An arginine on a helix of the target sat at the heart of this site, with two aromatic rings and two aspartates from the antibody gathered around it. The target was FAD synthase (ribL) from Halorubrum lacusprofundi, and the binder was an antibody Fv. Every structure and outcome here was computed, and none was measured in an experiment.

The target sequence was: MTRVVAQGTFDLLHPGHVHYLEDAATYGDELHAIVARRTNVTHKPAPILCAEQRRDMVAALTAVDEAHLGHPEDVFVPIQRLDPDVIVLGFDQHHDEADIAAALAERGIDCRVERASGRDPRYEDELLSSGDIVDRILKQRGSDCDGAREGQR

The starting design was: VH: EVQLVQSGAEVKKPGESLKISCKGSGYSFTWYWIGWVRQMPGKGLEWMGFIYPGDSDTKYSPSFQGQVTISADKSISTAYLQWSSLKASDTAMYYCAKPWRYGDRTPFDYWGQGTLVTVSS VL: DIVMTQSPDSLAVSLGERATINCKSSKSILFSDHNKNYLAWYQQKPGQPPKLLIYWASTLESGVPDRFSGSGSGTDFTLTISSLQAEDVAVYYCQQYYRLPHTFGQGTKVEIK

Computed backbone of the complex, before any changes:
């Protein structure tokens, strides 16, 4: 039984998240998704949804066998607990590879590191990031924004 | 050296509560699952469940889910097995055990001495 | 759940003779990517906790006498004691650790004939 781990914030779910998790699932028999805690999201705006809600939404995806909350202080605690055979990085997570490899080696975890493919937009109006969803909401709910959605014009 | 030291034997009546303990030493307590195994008199070994003291994640065998509570206090390197209301059928020897390596796909290389629990009216 | 079935339930063997214990799993416990069978054997003497003898079906734990050996793959496994000694009188258990819940065989009691 090959155990696969994928990790991310998974805030407002979008097709990019679903593609990542489906691609990660192809690397083994059992996919575990780790949902990052707010305290560990340091290089972008804090997630909109609480960690428990984000975990529950991810757990409902067909590709995911189990979803877990990340550790508030040490992001590698659930990885060590699971002792996976494969960790699949998201398409854009290049900056963490060396840190992940060093921390895995330090903790004695024998695990292959792979990378998910990217997902191209399939629709002109498709949003593939939580940030894009937030921007669209702000545009449509902001003053003077009466654009594409109502577009009957 | 790795040691798992369990609390002493217990004699209880049906309906009473009980919490038994297992103190680990000689290794990084929070890096490994710690398991509980039941052995009823004259019977074989039954895996009851695991706890990961590093974050308190807990897994139960389906046969024991809802029947016992497994917990840990990582500040004193101690795991617990607890019943809210004992039954005569809980009479058994209870072992704690440490896995051989990381993760839950591992055999047990260190075992506690066992805690005999006797439940009778 | 993966069911582990041992045979025989009890075994009487003369000192110095071979003892053979079989263990069958209801599903394969071979992880082919690593070529590892997730099977362990334990020895339990009266009044003592179990002692790990063998892991990965055939690898002896440190300090275990080499008269103990394990073999088999997939679903069929064997523990062999090549020359039974008096101190080998015990109950022997197989265990799978391929997936949760971990499960043990029912045990095989080995006695001196």
């Amino acid at each position: 039984m090959t155990r696969v781990v994928a990790q991310g914030t998974f805030d407002l779910l979008h097709p990019g998240h679903v593609h990542y998790l489906e691609d990660a699932a192809t690397y083994g028999d059992e996919l575990h998704a780790i949902v990052a805690r707010r305290t560990n999201v340091t290089h972008k705006p804090a997630p909109i949804l609480c960690a428990e809600q984000r975990r529950d939404m991810v757990a409902a995806l067909t590709a995911v066998d189990e979803a877990h909350l990340g550790h508030p202080e040490d992001v590698f605690v659930p990885i060590q607990r699971l002792d996976p055979d494969v960790i699949v990085l998201g398409f854009d997570q290049h900056h963490d590879e060396a840190d992940i490899a060093a921390a895995l080696a330090e903790r004695g975890i024998d695990c292959r590191v792979e990378r998910a493919s990217g997902r191209d937009p399939r629709y002109e109006d498709e949003l593939l990031s939580s940030g894009d969803i937030v921007d669209r909401i702000l545009k449509q709910r902001g003053s003077d924004c009466d654009g594409a959605r109502e577009g009957q014009r | 050296e790795v040691q798992l030291v369990q609390s002493g034997a217990e004699v209880k009546k049906p309906g009473e509560s009980l919490k038994i303990s297992c103190k680990g030493s000689g290794y990084s307590f929070t890096w490994y699952w710690i398991g509980w195994v039941r052995q009823m008199p004259g019977k074989g070994l039954e895996w009851m469940g695991f706890i990961y003291p590093g974050d308190s994640d807990t897994k139960y065998s389906p046969s024991f889910q809802g029947q016992v509570t497994i917990s840990a206090d990582k500040s004193i390197s101690t795991a617990y097995l607890q019943w809210s209301s004992l039954k005569a059928s809980d009479t058994a020897m209870y072992y704690c055990a440490k896995p051989w390596r990381y993760g839950d796909r591992t055999p047990f290389d260190y075992w506690g001495q066992g805690t005999l629990v006797t439940v009778s009216s | 759940d993966i069911v582990m079935t041992q045979s025989p339930d009890s075994l009487a063997v003369s000192l110095g003779e071979r003892a053979t214990i079989n263990c069958k799993s209801s599903k394969s416990i071979l992880f082919s990517d690593h070529n590892k069978n997730y099977l362990a054997w334990y020895q339990q003497k009266p009044g003592q906790p179990p002692k790990l003898l063998i892991y990965w079906a055939s690898t002896l734990e440190s300090g275990v006498p080499d008269r103990f050996s394990g073999s088999g793959s997939g679903t069929d496994f064997t523990l062999t004691i090549s020359s039974l000694q008096a101190e080998d009188v015990a109950v022997y258990y197989c265990q799978q650790y391929y997936r949760l819940p971990h499960t043990f065989g029912q045990g095989t009691k080995v006695e001196i004939k």

HC and LC mark the antibody's heavy and light chains, each numbered sequentially, and residues without either label belong to the target. That arginine was Arg81, flanked by HC Trp33, HC Tyr52, HC Asp55 and HC Asp57. The third HC loop reached Asp83, Asp85 and Arg3, while the LC met the target's N-terminus. Each step was compared with the best design so far, the parent.

Step 1 was HC Arg105→Tyr + LC Phe31→Asn. The arginine had formed a salt bridge with Asp85 and hydrogen bonds to the backbones of Met1 and Asp83, and the phenylalanine had rested against Met1, Thr2 and Asp85. Our model estimated that the pair greatly diminished binding. The antibody could no longer be placed reliably. Removing a charge pair and a ring from one patch was probably costly, though neither edit was tested alone.

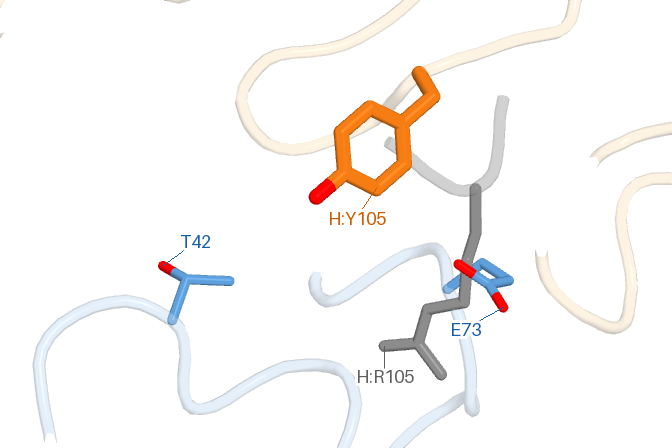
HC Arg105→Tyr is shown near target Thr42 and Glu73, with the old binder laid onto the new pose, the old side chain gray, the new one orange and target residues blue. Here and below, any dashes link polar atoms that lie close in one sampled model; the text goes by what most predictions agree on, which may be fewer bonds.

Step 2, again from the starting design, was HC Trp31→Thr + HC Tyr102→Phe. The tryptophan, in the first loop, had only grazed Gln80. The tyrosine, in the third, had lain against Asp83, Arg107 and Gly108 and hydrogen-bonded to the Arg107 backbone. The predicted result was a gain in binding, and this variant became the parent. HC Thr31 and HC Phe102 both settled against Gln80, and the ring kept Asp83 and Gly108 while letting go of Arg107. A closer fit around Gln80 may have outweighed the lost hydrogen bond, but the credit belonged to the pair.

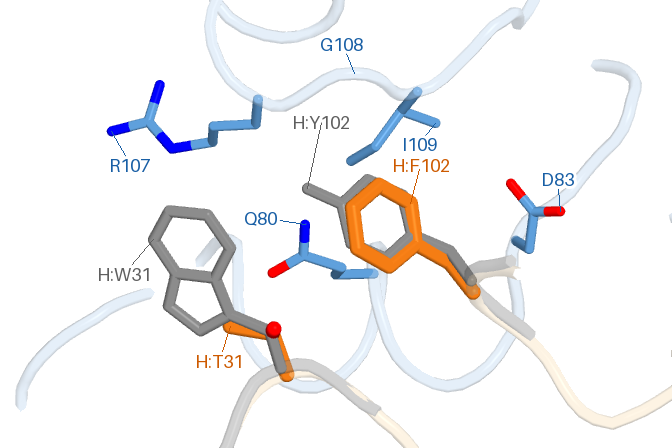
HC Trp31→Thr + HC Tyr102→Phe are shown with target Gln80, Asp83, Arg107, Gly108 and Ile109.

Step 3 was HC Phe102→Tyr + LC His34→Tyr. The phenylalanine had touched Gln80, Asp83 and Gly108, and the histidine, in the first LC loop, had just brushed Asp85. With these edits, the complex was expected to be far less stable. No dependable pose emerged, so contacts could not explain the loss or assign it to either tyrosine.

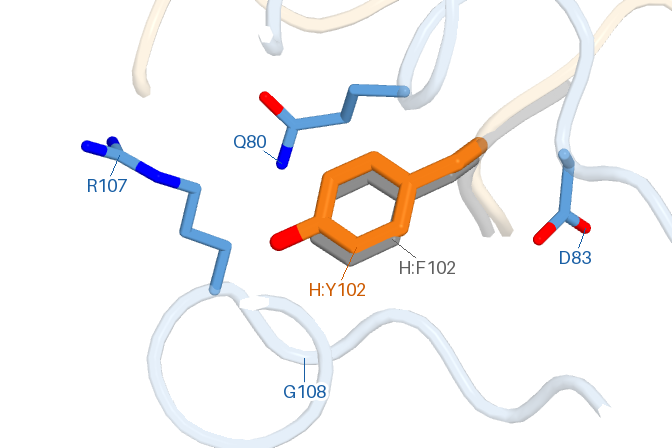
HC Phe102→Tyr is shown with target Gln80, Asp83, Arg107 and Gly108.

Step 4 was HC Gly54→Tyr, in the second loop, where the glycine had made only glancing contact with His71 and Val77. As modelled, the edit appeared to impair binding severely. The antibody's position became uncertain. Perhaps the ring was too large for the space beside the Arg81 helix.

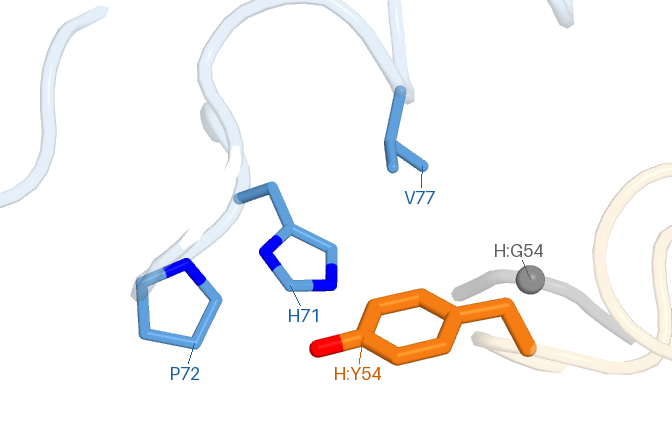
HC Gly54→Tyr is shown with target His71, Pro72 and Val77.

Step 5, HC Gly54→Ile, replaced the same glycine near His71 and Val77 with a branched aliphatic residue. With it swapped in, the antibody ended up a weaker predicted binder. The isoleucine did meet Val77, HC Gly103 gained a backbone hydrogen bond with Gln80, and LC His34 closed on Asp85. However, HC Thr31 left Gln80, HC Asp55 left Val77, and HC Arg101 lost its salt bridge to Asp83. Making room for the branch seemed to shift the wider interface.

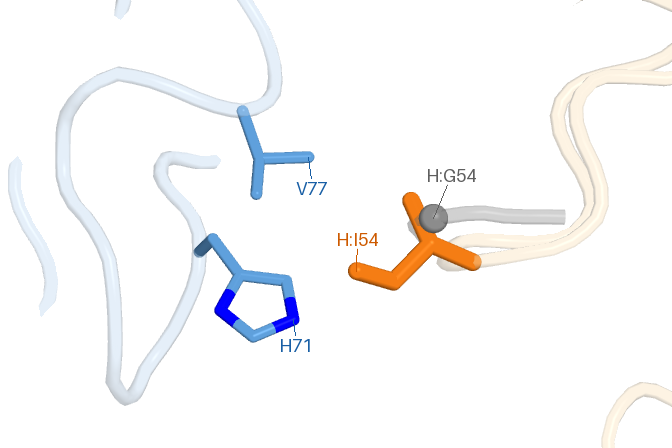
HC Gly54→Ile is shown with target His71 and Val77.

Step 6 was HC Thr31→Leu + HC Phe102→Tyr. Both old residues had leaned on Gln80, and the ring also on Asp83 and Gly108. In this variant, the computed interaction was greatly weakened, and there was no trustworthy pose to inspect. HC Tyr102 had been accommodated in the starting design, so its hydroxyl alone was an unlikely explanation, and the residue at HC position 31 probably mattered too.

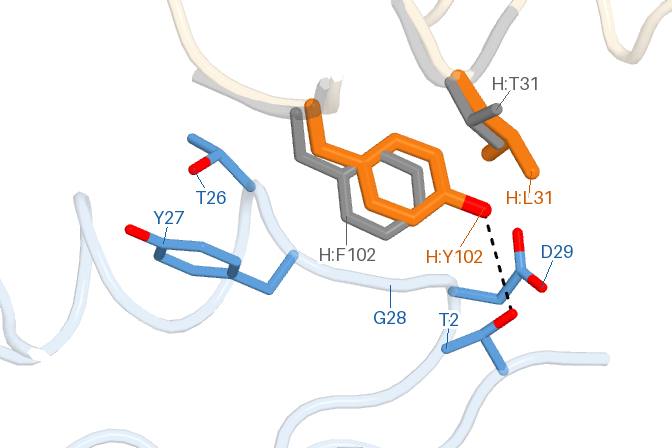
HC Thr31→Leu + HC Phe102→Tyr are shown with target Thr2, Thr26, Tyr27, Gly28 and Asp29, the old binder laid onto the new pose.

Step 7, still on the parent from step 2, was HC Gly54→Ala, adding a methyl group where glycine had skimmed His71 and Val77. Our model estimated that this boosted binding, and the edit was carried forward. The alanine nestled against Val77, HC Tyr52 now reached that valine too, and HC Arg105 came to rest on Arg3. Taken with tyrosine and isoleucine, this suggested a small hydrophobic gap with room for a methyl and little more.

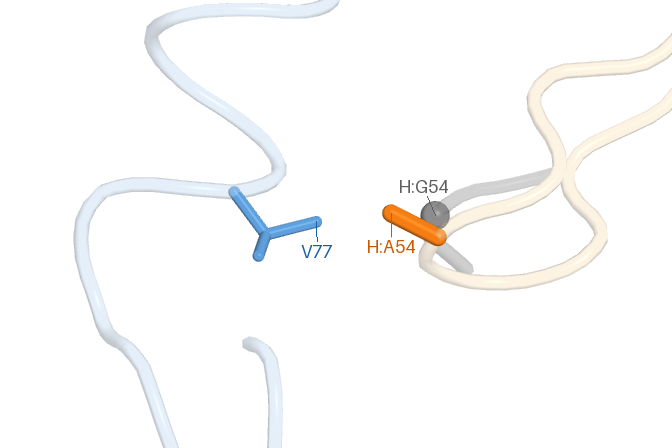
HC Gly54→Ala is shown with target Val77.

Step 8 was HC Tyr52→Trp, enlarging a second-loop ring that had lain across Val77 and Arg81. The predicted result was a large loss of binding relative to the parent. The model found no convincing arrangement, but a plausible reading was that the double ring crowded the cluster around Arg81.

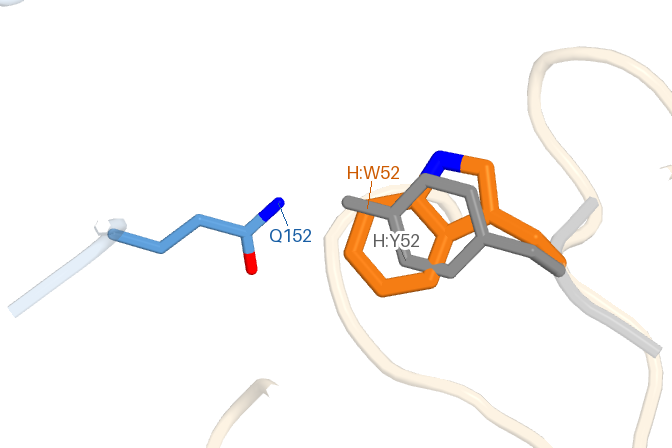
HC Tyr52→Trp is shown with target Gln152, the old binder laid onto the new pose.

Step 9, HC Tyr52→Phe, took the hydroxyl off that same ring beside Val77 and Arg81. The complex was expected to be more stable, and this became the parent. The phenylalanine kept both contacts and added Gln80. Elsewhere, the HC Ala54 backbone hydrogen-bonded to His71, and HC Phe102 reached Ile109. The smaller, less polar ring probably let the loop sit closer to the helix.

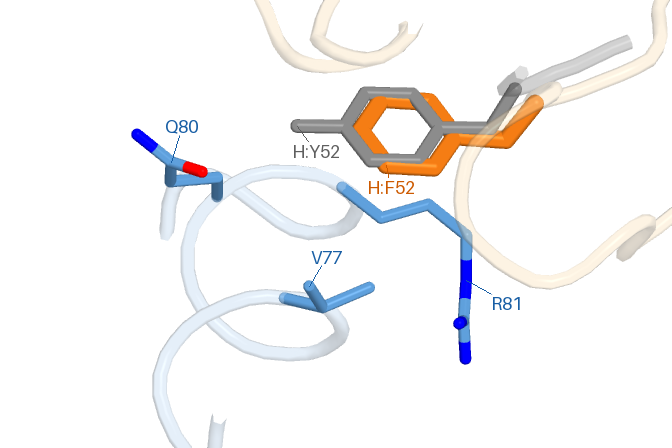
HC Tyr52→Phe is shown with target Val77, Gln80 and Arg81.

Step 10 was HC Lys59→Gln, further along the second loop, where the lysine had formed a salt bridge with Glu66. In the model, this appeared to impair binding. The glutamine scarcely reached Glu66, HC Phe52 slipped off Val77, and HC Arg105 no longer rested on Arg3. A neutral amide was apparently a poor substitute for a positive charge.

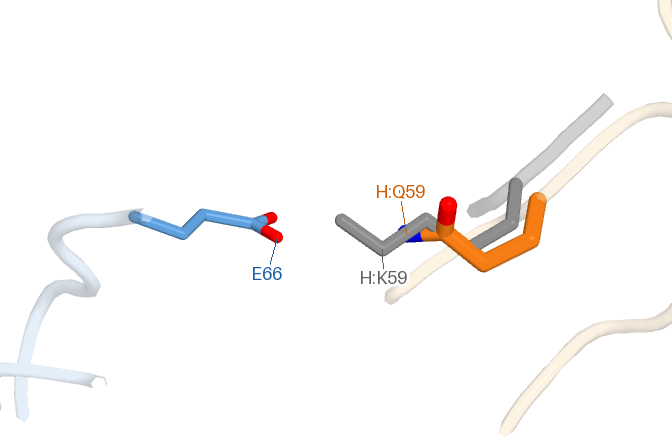
HC Lys59→Gln is shown with target Glu66.

Step 11 was LC Tyr98→Trp, in the third LC loop. The tyrosine had pressed against Met1 and hydrogen-bonded to its backbone. With tryptophan swapped in, the antibody was predicted to bind much like the parent, which was kept. The new ring still covered Met1 but lacked the hydrogen bond, and packing was lost between HC Phe102 and Asp83 and between HC Arg105 and Arg3. Its broader surface may have offset those losses.

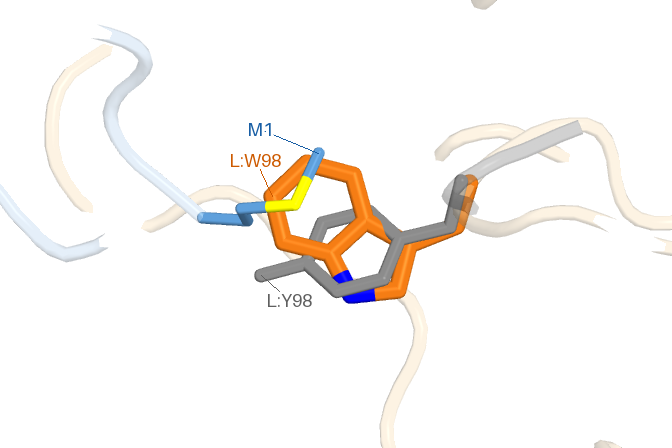
LC Tyr98→Trp is shown with target Met1.

Step 12, HC Lys59→His, put an imidazole in place of the lysine paired with Glu66. In this variant, the computed interaction was weakened. The histidine hardly touched Glu66, and LC Asp33 came near the similarly charged Asp29. Shorter than lysine and mostly uncharged at neutral pH, histidine probably could not sustain the salt bridge.

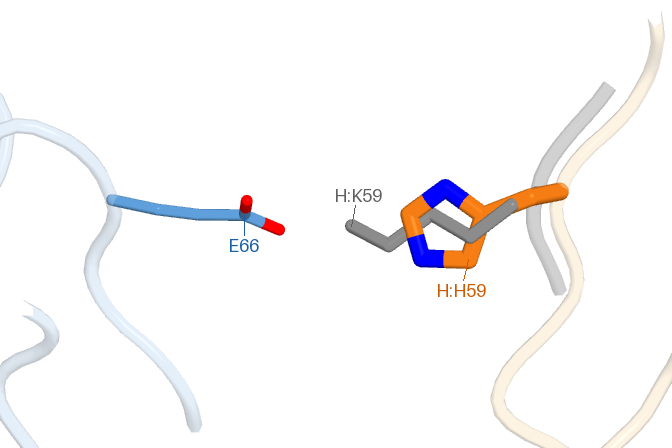
HC Lys59→His is shown with target Glu66.

Step 13 was HC Asp55→Asn. This second-loop aspartate had sat against Val77 and Arg81 and formed a salt bridge with the latter. Our model estimated that the edit sharply diminished binding. The asparagine kept only a faint contact with Arg81, HC Phe52 lost Val77 and Gln80, and HC Ala54 lost its hydrogen bond to His71. Since the two side chains are nearly the same size, the charge had likely been anchoring the loop.

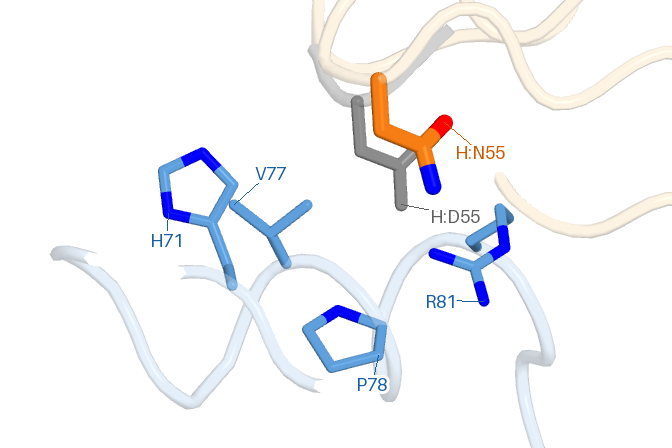
HC Asp55→Asn is shown with target His71, Val77, Pro78 and Arg81.

Step 14, HC Lys59→Arg, exchanged the lysine bridging to Glu66 for a longer basic residue. The predicted result was a gain over the parent, and the edit was kept. The arginine preserved the salt bridge, although it lay close to the positive Arg81. Its reach and broad guanidinium group may have suited Glu66 better, but the contacts alone did not explain the gain.

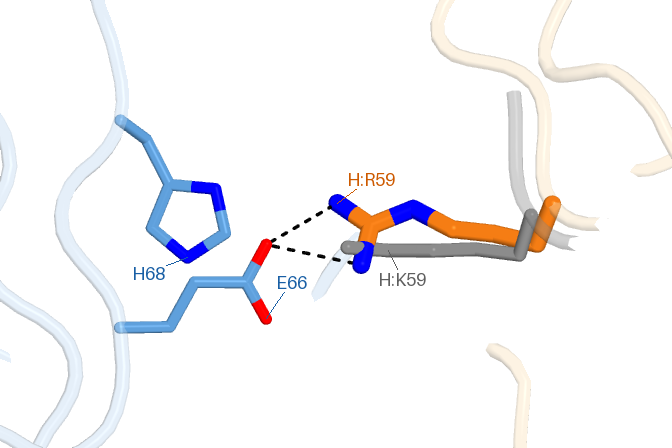
HC Lys59→Arg is shown with target Glu66 and His68.

Step 15 was HC Phe102→Glu, replacing a ring that had spanned Gln80, Asp83, Gly108 and Ile109. The complex was expected to be far less stable. The glutamate only skimmed Gln80, Asp83, Arg107 and Ile109. HC Arg101 also lost a hydrogen bond to the Gly108 backbone, and LC Arg99 came off Met1. The likely cause was the loss of aromatic packing, compounded by a negative charge beside Asp83.

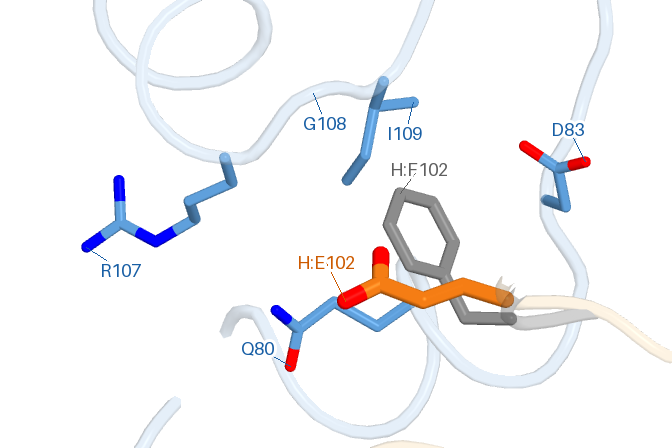
HC Phe102→Glu is shown with target Gln80, Asp83, Arg107, Gly108 and Ile109.

The best design overall was the one from step 14, carrying HC Trp31→Thr + HC Tyr52→Phe + HC Gly54→Ala + HC Lys59→Arg + HC Tyr102→Phe, with the LC unchanged. Its predicted binding ranked far above that of the start, and its interface was modelled with confidence.

Its sequence was: VH: EVQLVQSGAEVKKPGESLKISCKGSGYSFTTYWIGWVRQMPGKGLEWMGFIFPADSDTRYSPSFQGQVTISADKSISTAYLQWSSLKASDTAMYYCAKPWRFGDRTPFDYWGQGTLVTVSS VL: DIVMTQSPDSLAVSLGERATINCKSSKSILFSDHNKNYLAWYQQKPGQPPKLLIYWASTLESGVPDRFSGSGSGTDFTLTISSLQAEDVAVYYCQQYYRLPHTFGQGTKVEIK

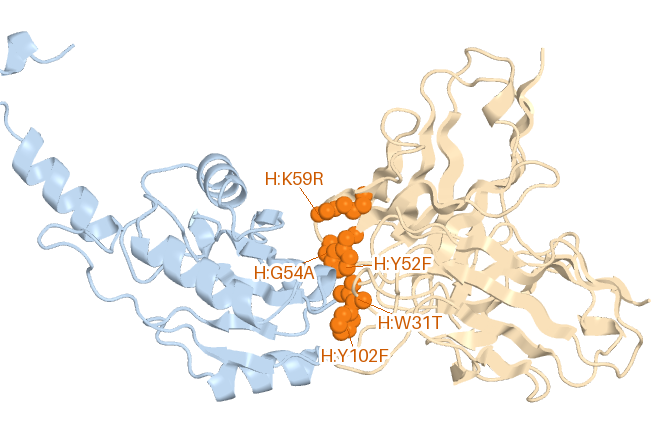
The whole final complex is shown with the target pale blue, the binder pale orange and the side chains that differ from the start as orange spheres.

So what did this target want from a binder? The predictions favored enclosing Arg81 with rings at HC positions 33 and 52 and acids at HC positions 55 and 57, although HC Trp33 and HC Asp57 were never varied. Beside Val77 they favored compact nonpolar groups, HC Phe52 and HC Ala54. Opposite Glu66 they favored a positive charge at HC position 59, preferably arginine. HC Phe102, which came in together with HC Thr31, suited the surface between Gln80 and Ile109. Around it, HC Arg101, HC Asp104 and HC Arg105 matched the charges of Asp83, Arg3 and Asp85, while aromatic rings at LC positions 31 and 98 covered the N-terminus, the latter accepting tyrosine or tryptophan.

The predictions argued against anything bulkier at HC positions 52 and 54, against neutral replacements at HC positions 55 and 59, against an acid at HC position 102, and against giving up HC Arg105 and LC Phe31 together.